The binder covers a surface of the target made of an exposed helix face, the loops and strands beside it, and the end of a second helix. The target is a DUF4333 domain-containing protein from Microbacteriaceae, and the design is a helical minibinder of 67 residues.

Target sequence: MRRTWALAALVVAAASLTACTQVQAIAPVGGTHLEEVRYAGIDVLQSAKIDILTAPVCTRATDGGVSCTGETLTKETITVSSPASAKTTLIVKVGDTTLYDGDLQPVLDKAAGK

Starting binder: QSLFEKIKEAVKNDSEESEKEFEKLMKEYFPALAGEKRVKNFYKILKNALKKEGLSESTLKKILFNQ

Backbone model:
Amino acid sequence: MRRTWALAALVVAAASLTACTQVQAIAPVGGTHLEEVRYAGIDVLQSAKIDILTAPVCTRATDGGVSCTGETLTKETITVSSPASAKTTLIVKVGDTTLYDGDLQPVLDKAAGK
Amino acid sequence: QSLFEKIKEAVKNDSEESEKEFEKLMKEYFPALAGEKRVKNFYKILKNALKKEGLSESTLKKILFNQ
């Protein structure tokens, strides 16, 4: 009295890959938005021909805002930020000079090469 | 033979082939970050660090991985 429904028993083994853990093990950053802000800030600096010595190091605040600090070859302070209330905004400064204060997405689009 | 050592070798060599090797490593291991312009930005920053102070593992981590 064997109903050969047993063939359907192997369906559940959909052991899909969770390759996402590889990125977390190699890149100890807090998430995609932090990485986007950081890389967009670096793109702005490079487009403005700023010689970067210390690439901006970014932290995420508990409210989700991102702020980053680095230095130029001449020891000027680099700041990059995206406030939590305006995650679509990017602000890049070198010393007292604001290099960019506007939307984040256009900077990301340029970095991706259209 | 670690990823860090492969990256350091690609940056230390001063040729078009080594820059292409760096781009291949970034595209292979960090595809989310490997836009052509973005990879060139990191290569330039790593070259600046090599010239100014040398290229340690801690410097690589700071530049590439936000640490």

All structures and all effects of sequence changes are inferred from computation, not measured. Each candidate is made from the incumbent, the best design so far, and its changes are carried forward only if it takes the incumbent's place.

## Candidate 1

Do L33→I, K37→E and N41→A together hurt or help predicted binding?

Result: They help greatly, and this becomes the incumbent. Binder I33 packs against target Y39 as leucine did. In the binder's third helix, E37 gives up target S47 and A111, while A41 loses asparagine's hydrogen bonds but still rests on target Q46. Binder R38 gains a salt bridge with target D43, formerly N41's partner. Alanine may make room for it, but the changes are not tested separately here.

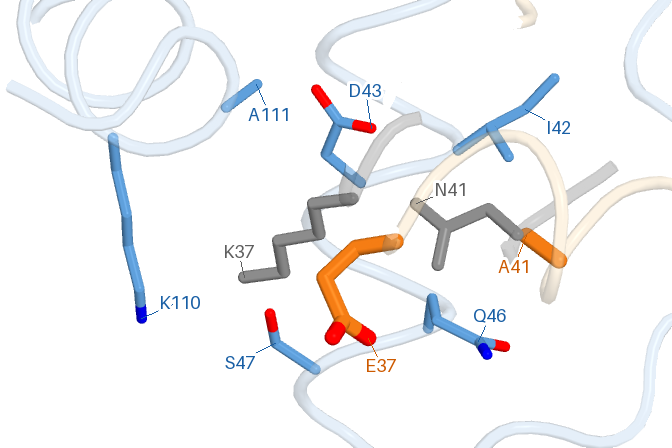
N41→A and K37→E near target D43, Q46 and S47, with old side chains gray, new ones orange and target residues blue. Here and below, any dashes link polar atoms that lie close in one sampled model; the description keeps to bonds found in a majority of the models.

## Candidate 2

Suppose F65→L enters the binder's fourth helix. What happens to binding?

Result: It is predicted to improve, and L65 is kept. Phenylalanine has no steady partner, whereas leucine lies against target I26 and P28 and forms a backbone hydrogen bond with target V29. The smaller side chain may let the chains draw closer.

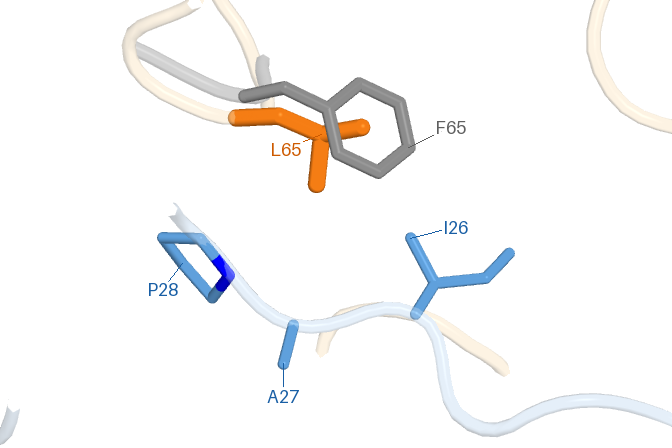
F65→L beside target I26, A27 and P28.

## Candidate 3

Does A49→V weaken or strengthen the binder's grip?

Result: It greatly weakens the modelled grip. In the third helix, valine reaches target L53, which alanine does not, but binder K44 loses its hydrogen bond to target Q46 and binder L65 leaves target P28. Added bulk may shift the helix.

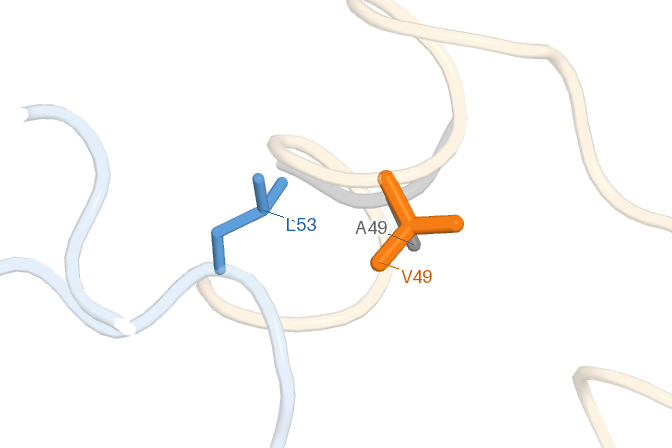
A49→V beside target L53.

## Candidate 4

Is binding diminished in the K52→W variant?

Result: Yes, predicted binding falls sharply. Lysine in the third helix lies against target L53. Tryptophan may be too large there, but the variant cannot be placed reliably, so its contacts are unknown.

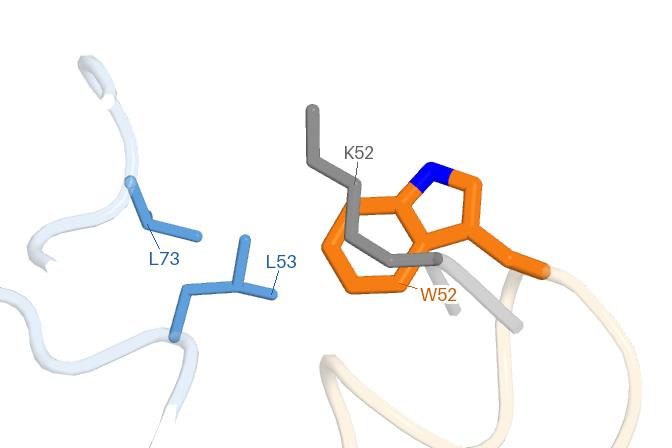
K52→W laid onto the incumbent's pose, near target L53 and L73.

## Candidate 5

Does N48→R enhance affinity over the incumbent?

Result: No, expected affinity drops. Arginine keeps this third-helix position's hydrogen bond to the target I52 backbone and adds a salt bridge with target D51. However, binder K62 loses its bond to target R38 and binder I63 leaves target A55, suggesting that the longer side chain disturbs the fit elsewhere.

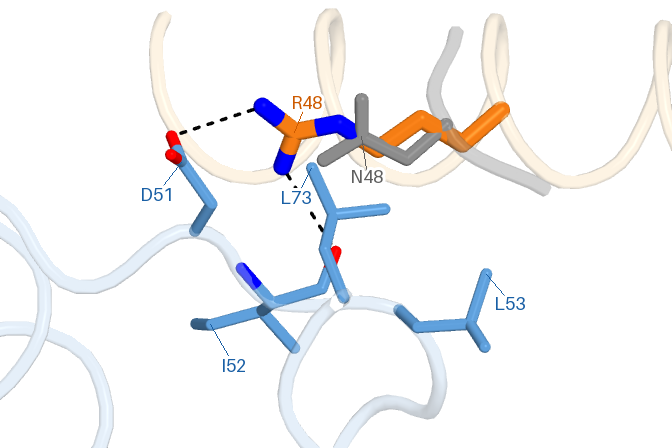
N48→R among target D51, I52, L53 and L73.

## Candidate 6

Does K44→H hurt or help binding?

Result: It is predicted to hurt. Lysine hydrogen-bonds from the third helix to target Q46, while histidine only grazes that residue, probably for lack of reach.

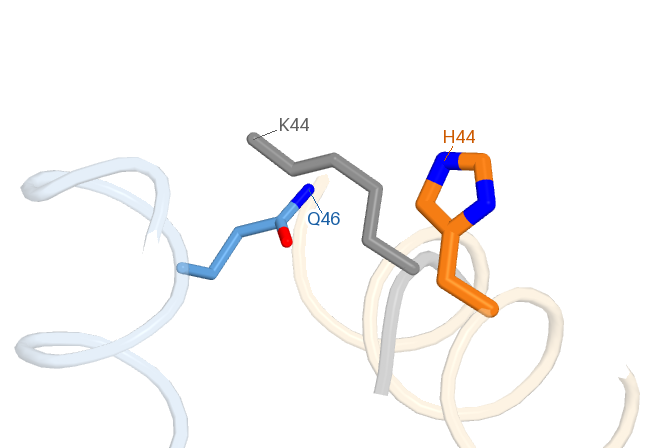
K44→H beside target Q46.

## Candidate 7

Suppose A41→V is introduced. How does binding respond?

Result: It is expected to weaken greatly. Valine rests on target Q46 as alanine does, but binder K44 trades its bond to Q46 for a salt bridge with target D51. A branched side chain seems to crowd this close approach.

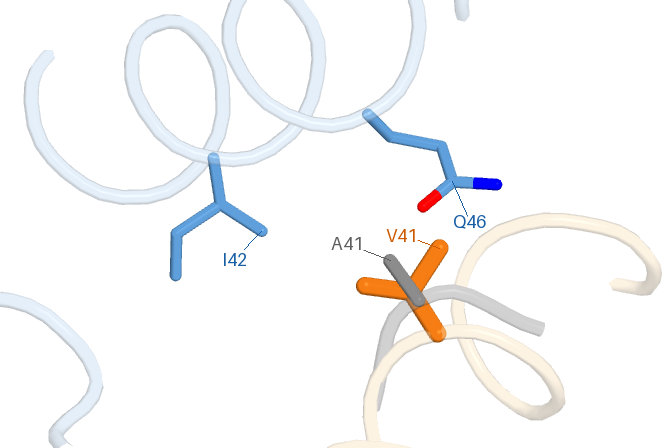
A41→V beside target I42 and Q46.

## Candidate 8

Would you say L3→W, A41→L and K44→L weaken or strengthen the grip?

Result: They weaken the computed grip severely. In the binder's first helix, W3 settles on target I26, which leucine only brushes, and binder L41 adds contact with target I42. L44, however, cannot hydrogen-bond to target Q46. The extra hydrophobic contact does not compensate, though the blame cannot be divided.

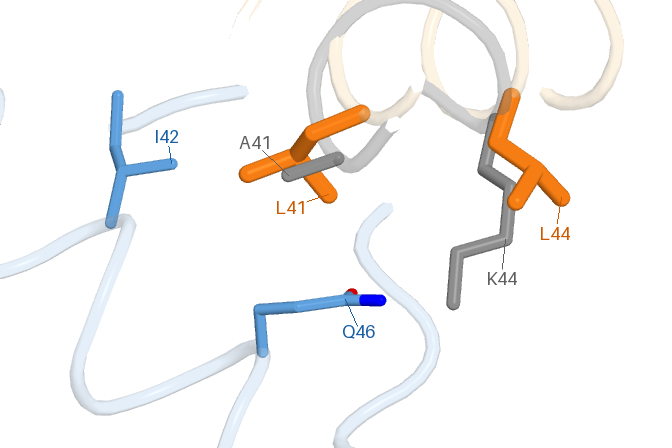
A41→L and K44→L near target I42 and Q46.

## Candidate 9

Is binding diminished by K40→E?

Result: Yes, predicted binding is diminished. Both side chains merely skim target Q46 from the third helix, so local contacts do not explain it. Elsewhere, binder Y29 and F30 leave target I26, and binder K44 loses its hydrogen bond.

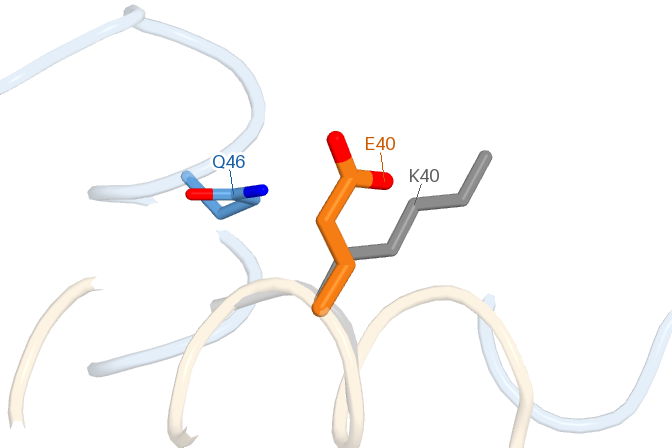
K40→E beside target Q46.

## Candidate 10

Do I45→M, L65→M and N66→Y enhance affinity?

Result: No, modelled affinity is much lower. In the incumbent, I45 sits on target I52 and A55, L65 on target I26 and P28, and N66 bonds to target R38 and C58. With all three replaced, no dependable arrangement emerges, and no single change can be blamed.

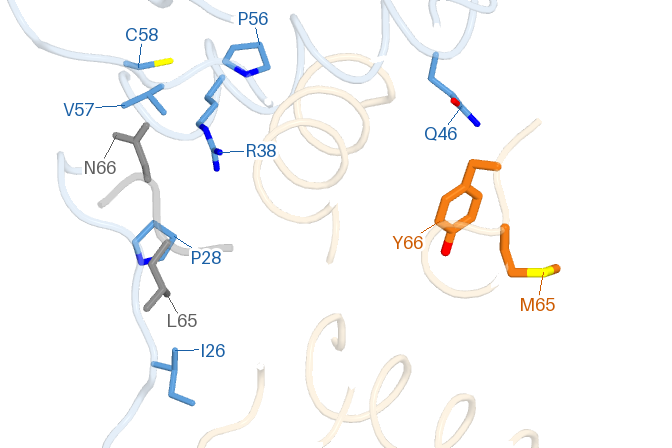
N66→Y and L65→M laid onto the incumbent's pose, near target I26, P28, R38 and C58.

## Candidate 11

Does N66→D help or hurt binding?

Result: It hurts badly in the prediction. In the binder's terminal loop, aspartate keeps the hydrogen bond to the target C58 backbone but loses the one to target R38, along with packing against target V57 and C58. A negative charge near arginine does not guarantee a salt bridge.

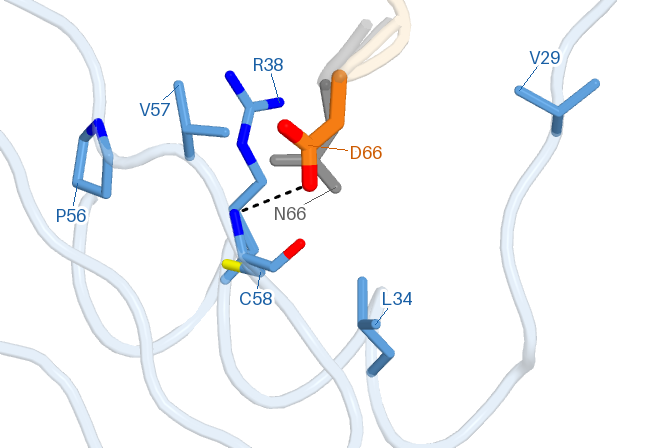
N66→D among target R38, V57 and C58.

## Candidate 12

Suppose I33→K, L64→I and L65→K come together. What happens to binding?

Result: It is expected to become much weaker. Binder L64 has only marginal contacts, but I33 covers target Y39 and L65 covers target I26 and P28. Lysines plausibly suit those nonpolar patches poorly, although the variant's placement is too uncertain to confirm this.

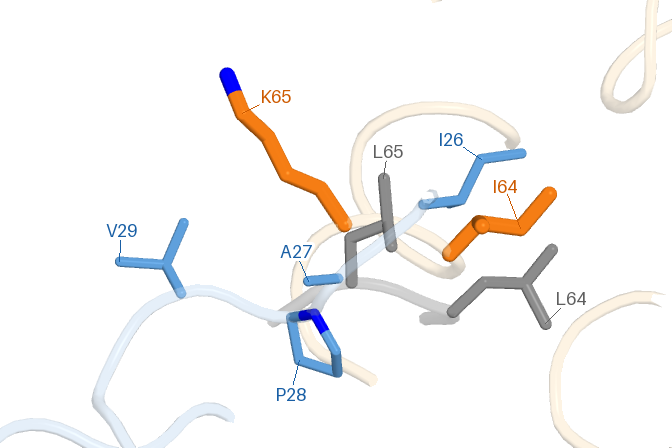
L65→K and L64→I laid onto the incumbent's pose, near target I26, P28 and V29.

## Candidate 13

Does G35→F weaken or strengthen the grip?

Result: It strengthens the predicted grip, and F35 joins the incumbent. Glycine in this binder loop has no lasting contact, while phenylalanine lies against target A111 and A112. Binder E37 also gains a hydrogen bond to target Q46. These gains apparently outweigh the packing that binder Y29, F30 and L65 lose on target I26.

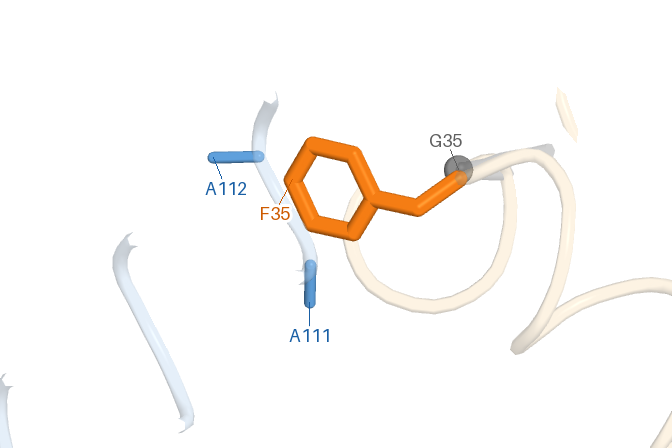
G35→F beside target A111 and A112.

## Candidate 14

Is binding diminished in the E37→K variant?

Result: Yes, computed binding is greatly diminished. Restoring the starting lysine removes glutamate's hydrogen bond to target Q46, and binder K44 switches from Q46 to target D51. This isolates the value of E37, at least in the present design.

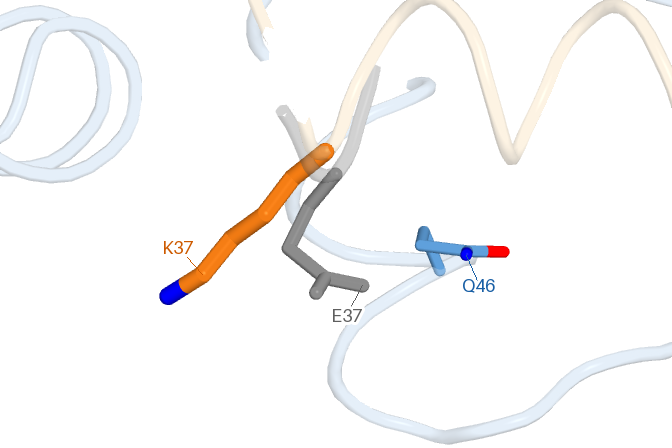
E37→K beside target Q46.

## Candidate 15

Does E37→Q give higher affinity than the incumbent?

Result: No, predicted affinity is lower. Glutamine is close to glutamate in size, yet the hydrogen bond to target Q46 fades to a glancing contact. The charged carboxylate is probably the better acceptor.

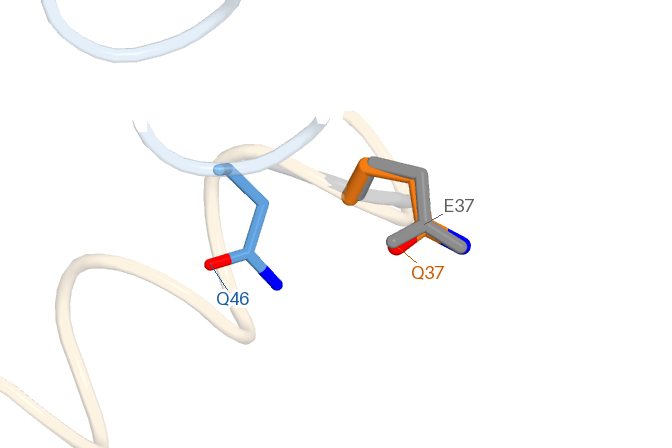
E37→Q beside target Q46.

## Candidate 16

Does N66→E hurt or help binding?

Result: It hurts modelled binding. Glutamate forms a salt bridge with target R38 and keeps the bond to the target C58 backbone, but leaves target V57. Binder K62 and I63 also lose contacts, so the extra length may displace the fourth helix.

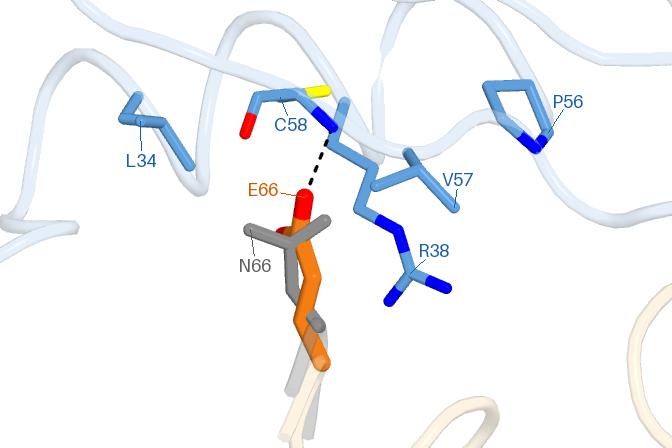
N66→E among target R38, V57 and C58.

## Candidate 17

Suppose the binder takes F35→N, E37→K and Y43→F. What becomes of binding?

Result: It is predicted to weaken greatly. Binder N35 hardly reaches target A111, K37 lacks the bond to target Q46, and position 43 has no steady contact before or after. E37→K is very costly alone, so the others' share is unclear.

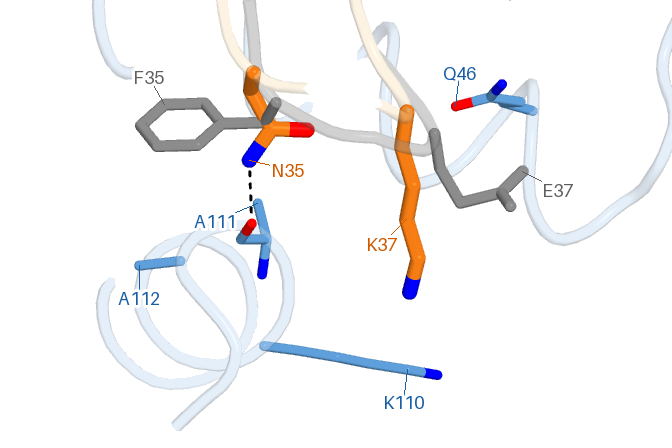
F35→N and E37→K near target Q46, A111 and A112.

## Candidate 18

Do K44→Q, N48→G and L64→D loosen or tighten the grip?

Result: They loosen the expected grip drastically, leaving no trustworthy bound structure. The changes replace side chains that bond to target Q46 and the target I52 backbone, and put a charge at a position with little contact. Glycine may also destabilize the third helix, but these effects cannot be separated.

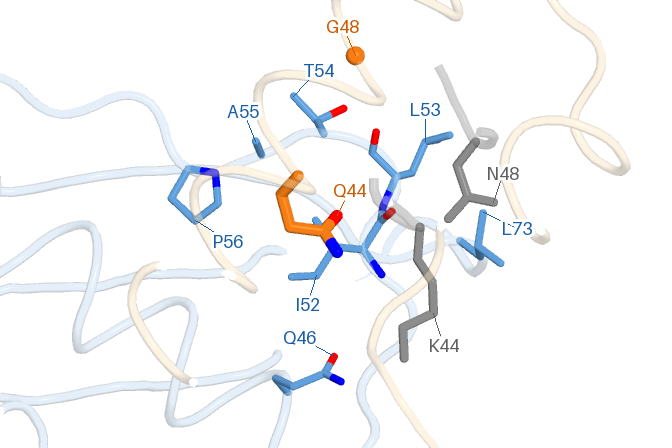
N48→G and K44→Q laid onto the incumbent's pose, near target Q46, I52, L53 and L73.

## Candidate 19

Is binding diminished by A41→H?

Result: Yes, predicted binding falls steeply. Histidine still contacts target Q46, but binder E37 and K44 both lose their hydrogen bonds to it, and binder I45 leaves target A55. As with valine, the site appears too tight for more than alanine.

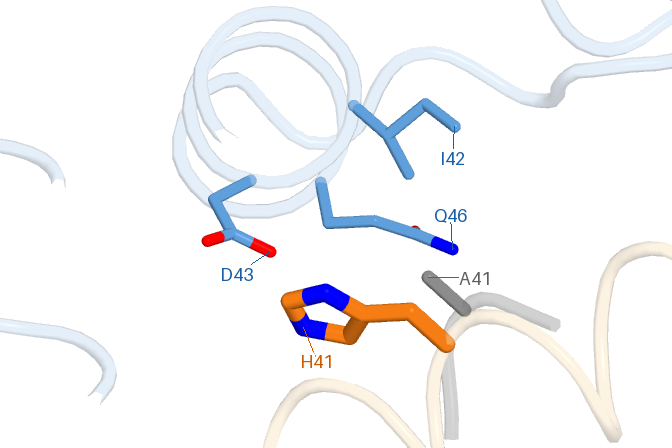
A41→H among target I42, D43 and Q46.

## What the target wants

The best design is candidate 13, which carries L33→I, G35→F, K37→E, N41→A and F65→L. It is predicted to bind far better than the start, with a confidently modelled interface.

Final binder: QSLFEKIKEAVKNDSEESEKEFEKLMKEYFPAIAFEERVKAFYKILKNALKKEGLSESTLKKILLNQ

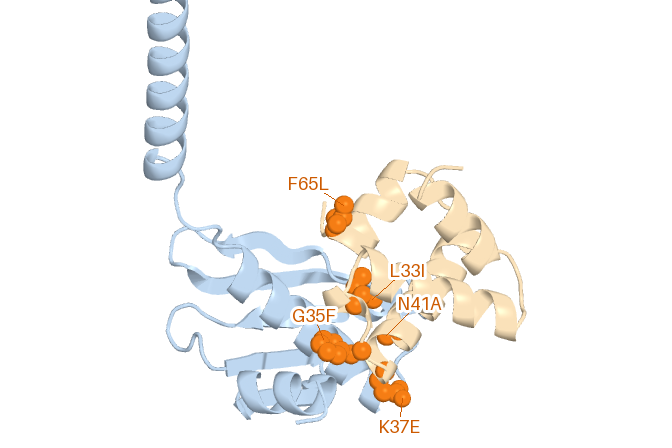
The final complex, with the target pale blue, the binder pale orange and side chains that differ from the start as orange spheres.

The predictions favor a third helix that fits closely around target Q46, with a small alanine at binder position 41 flanked by hydrogen-bonding E37 and K44. Along that helix, binder R38 pairs with target D43, hydrophobic F42 and I45 cover target Y39, I42, I52 and A55, and binder N48 bonds to the target I52 backbone.

On one side, they favor nonpolar binder loop residues, with A32 and I33 against target Y39 and aromatic F35 against target A111 and A112. On the other, the backbones of binder K62 and I63 hold target R38, leucine is preferred to phenylalanine at binder position 65, and neutral N66 suits target R38, V57 and C58 better than either acid.

They disfavor extra bulk at binder positions 41, 49 and 52, glutamate at 40, and changes that break the hydrogen bonds to target Q46. A new salt bridge or hydrophobic contact often costs more elsewhere than it brings, so each is best judged across the whole interface.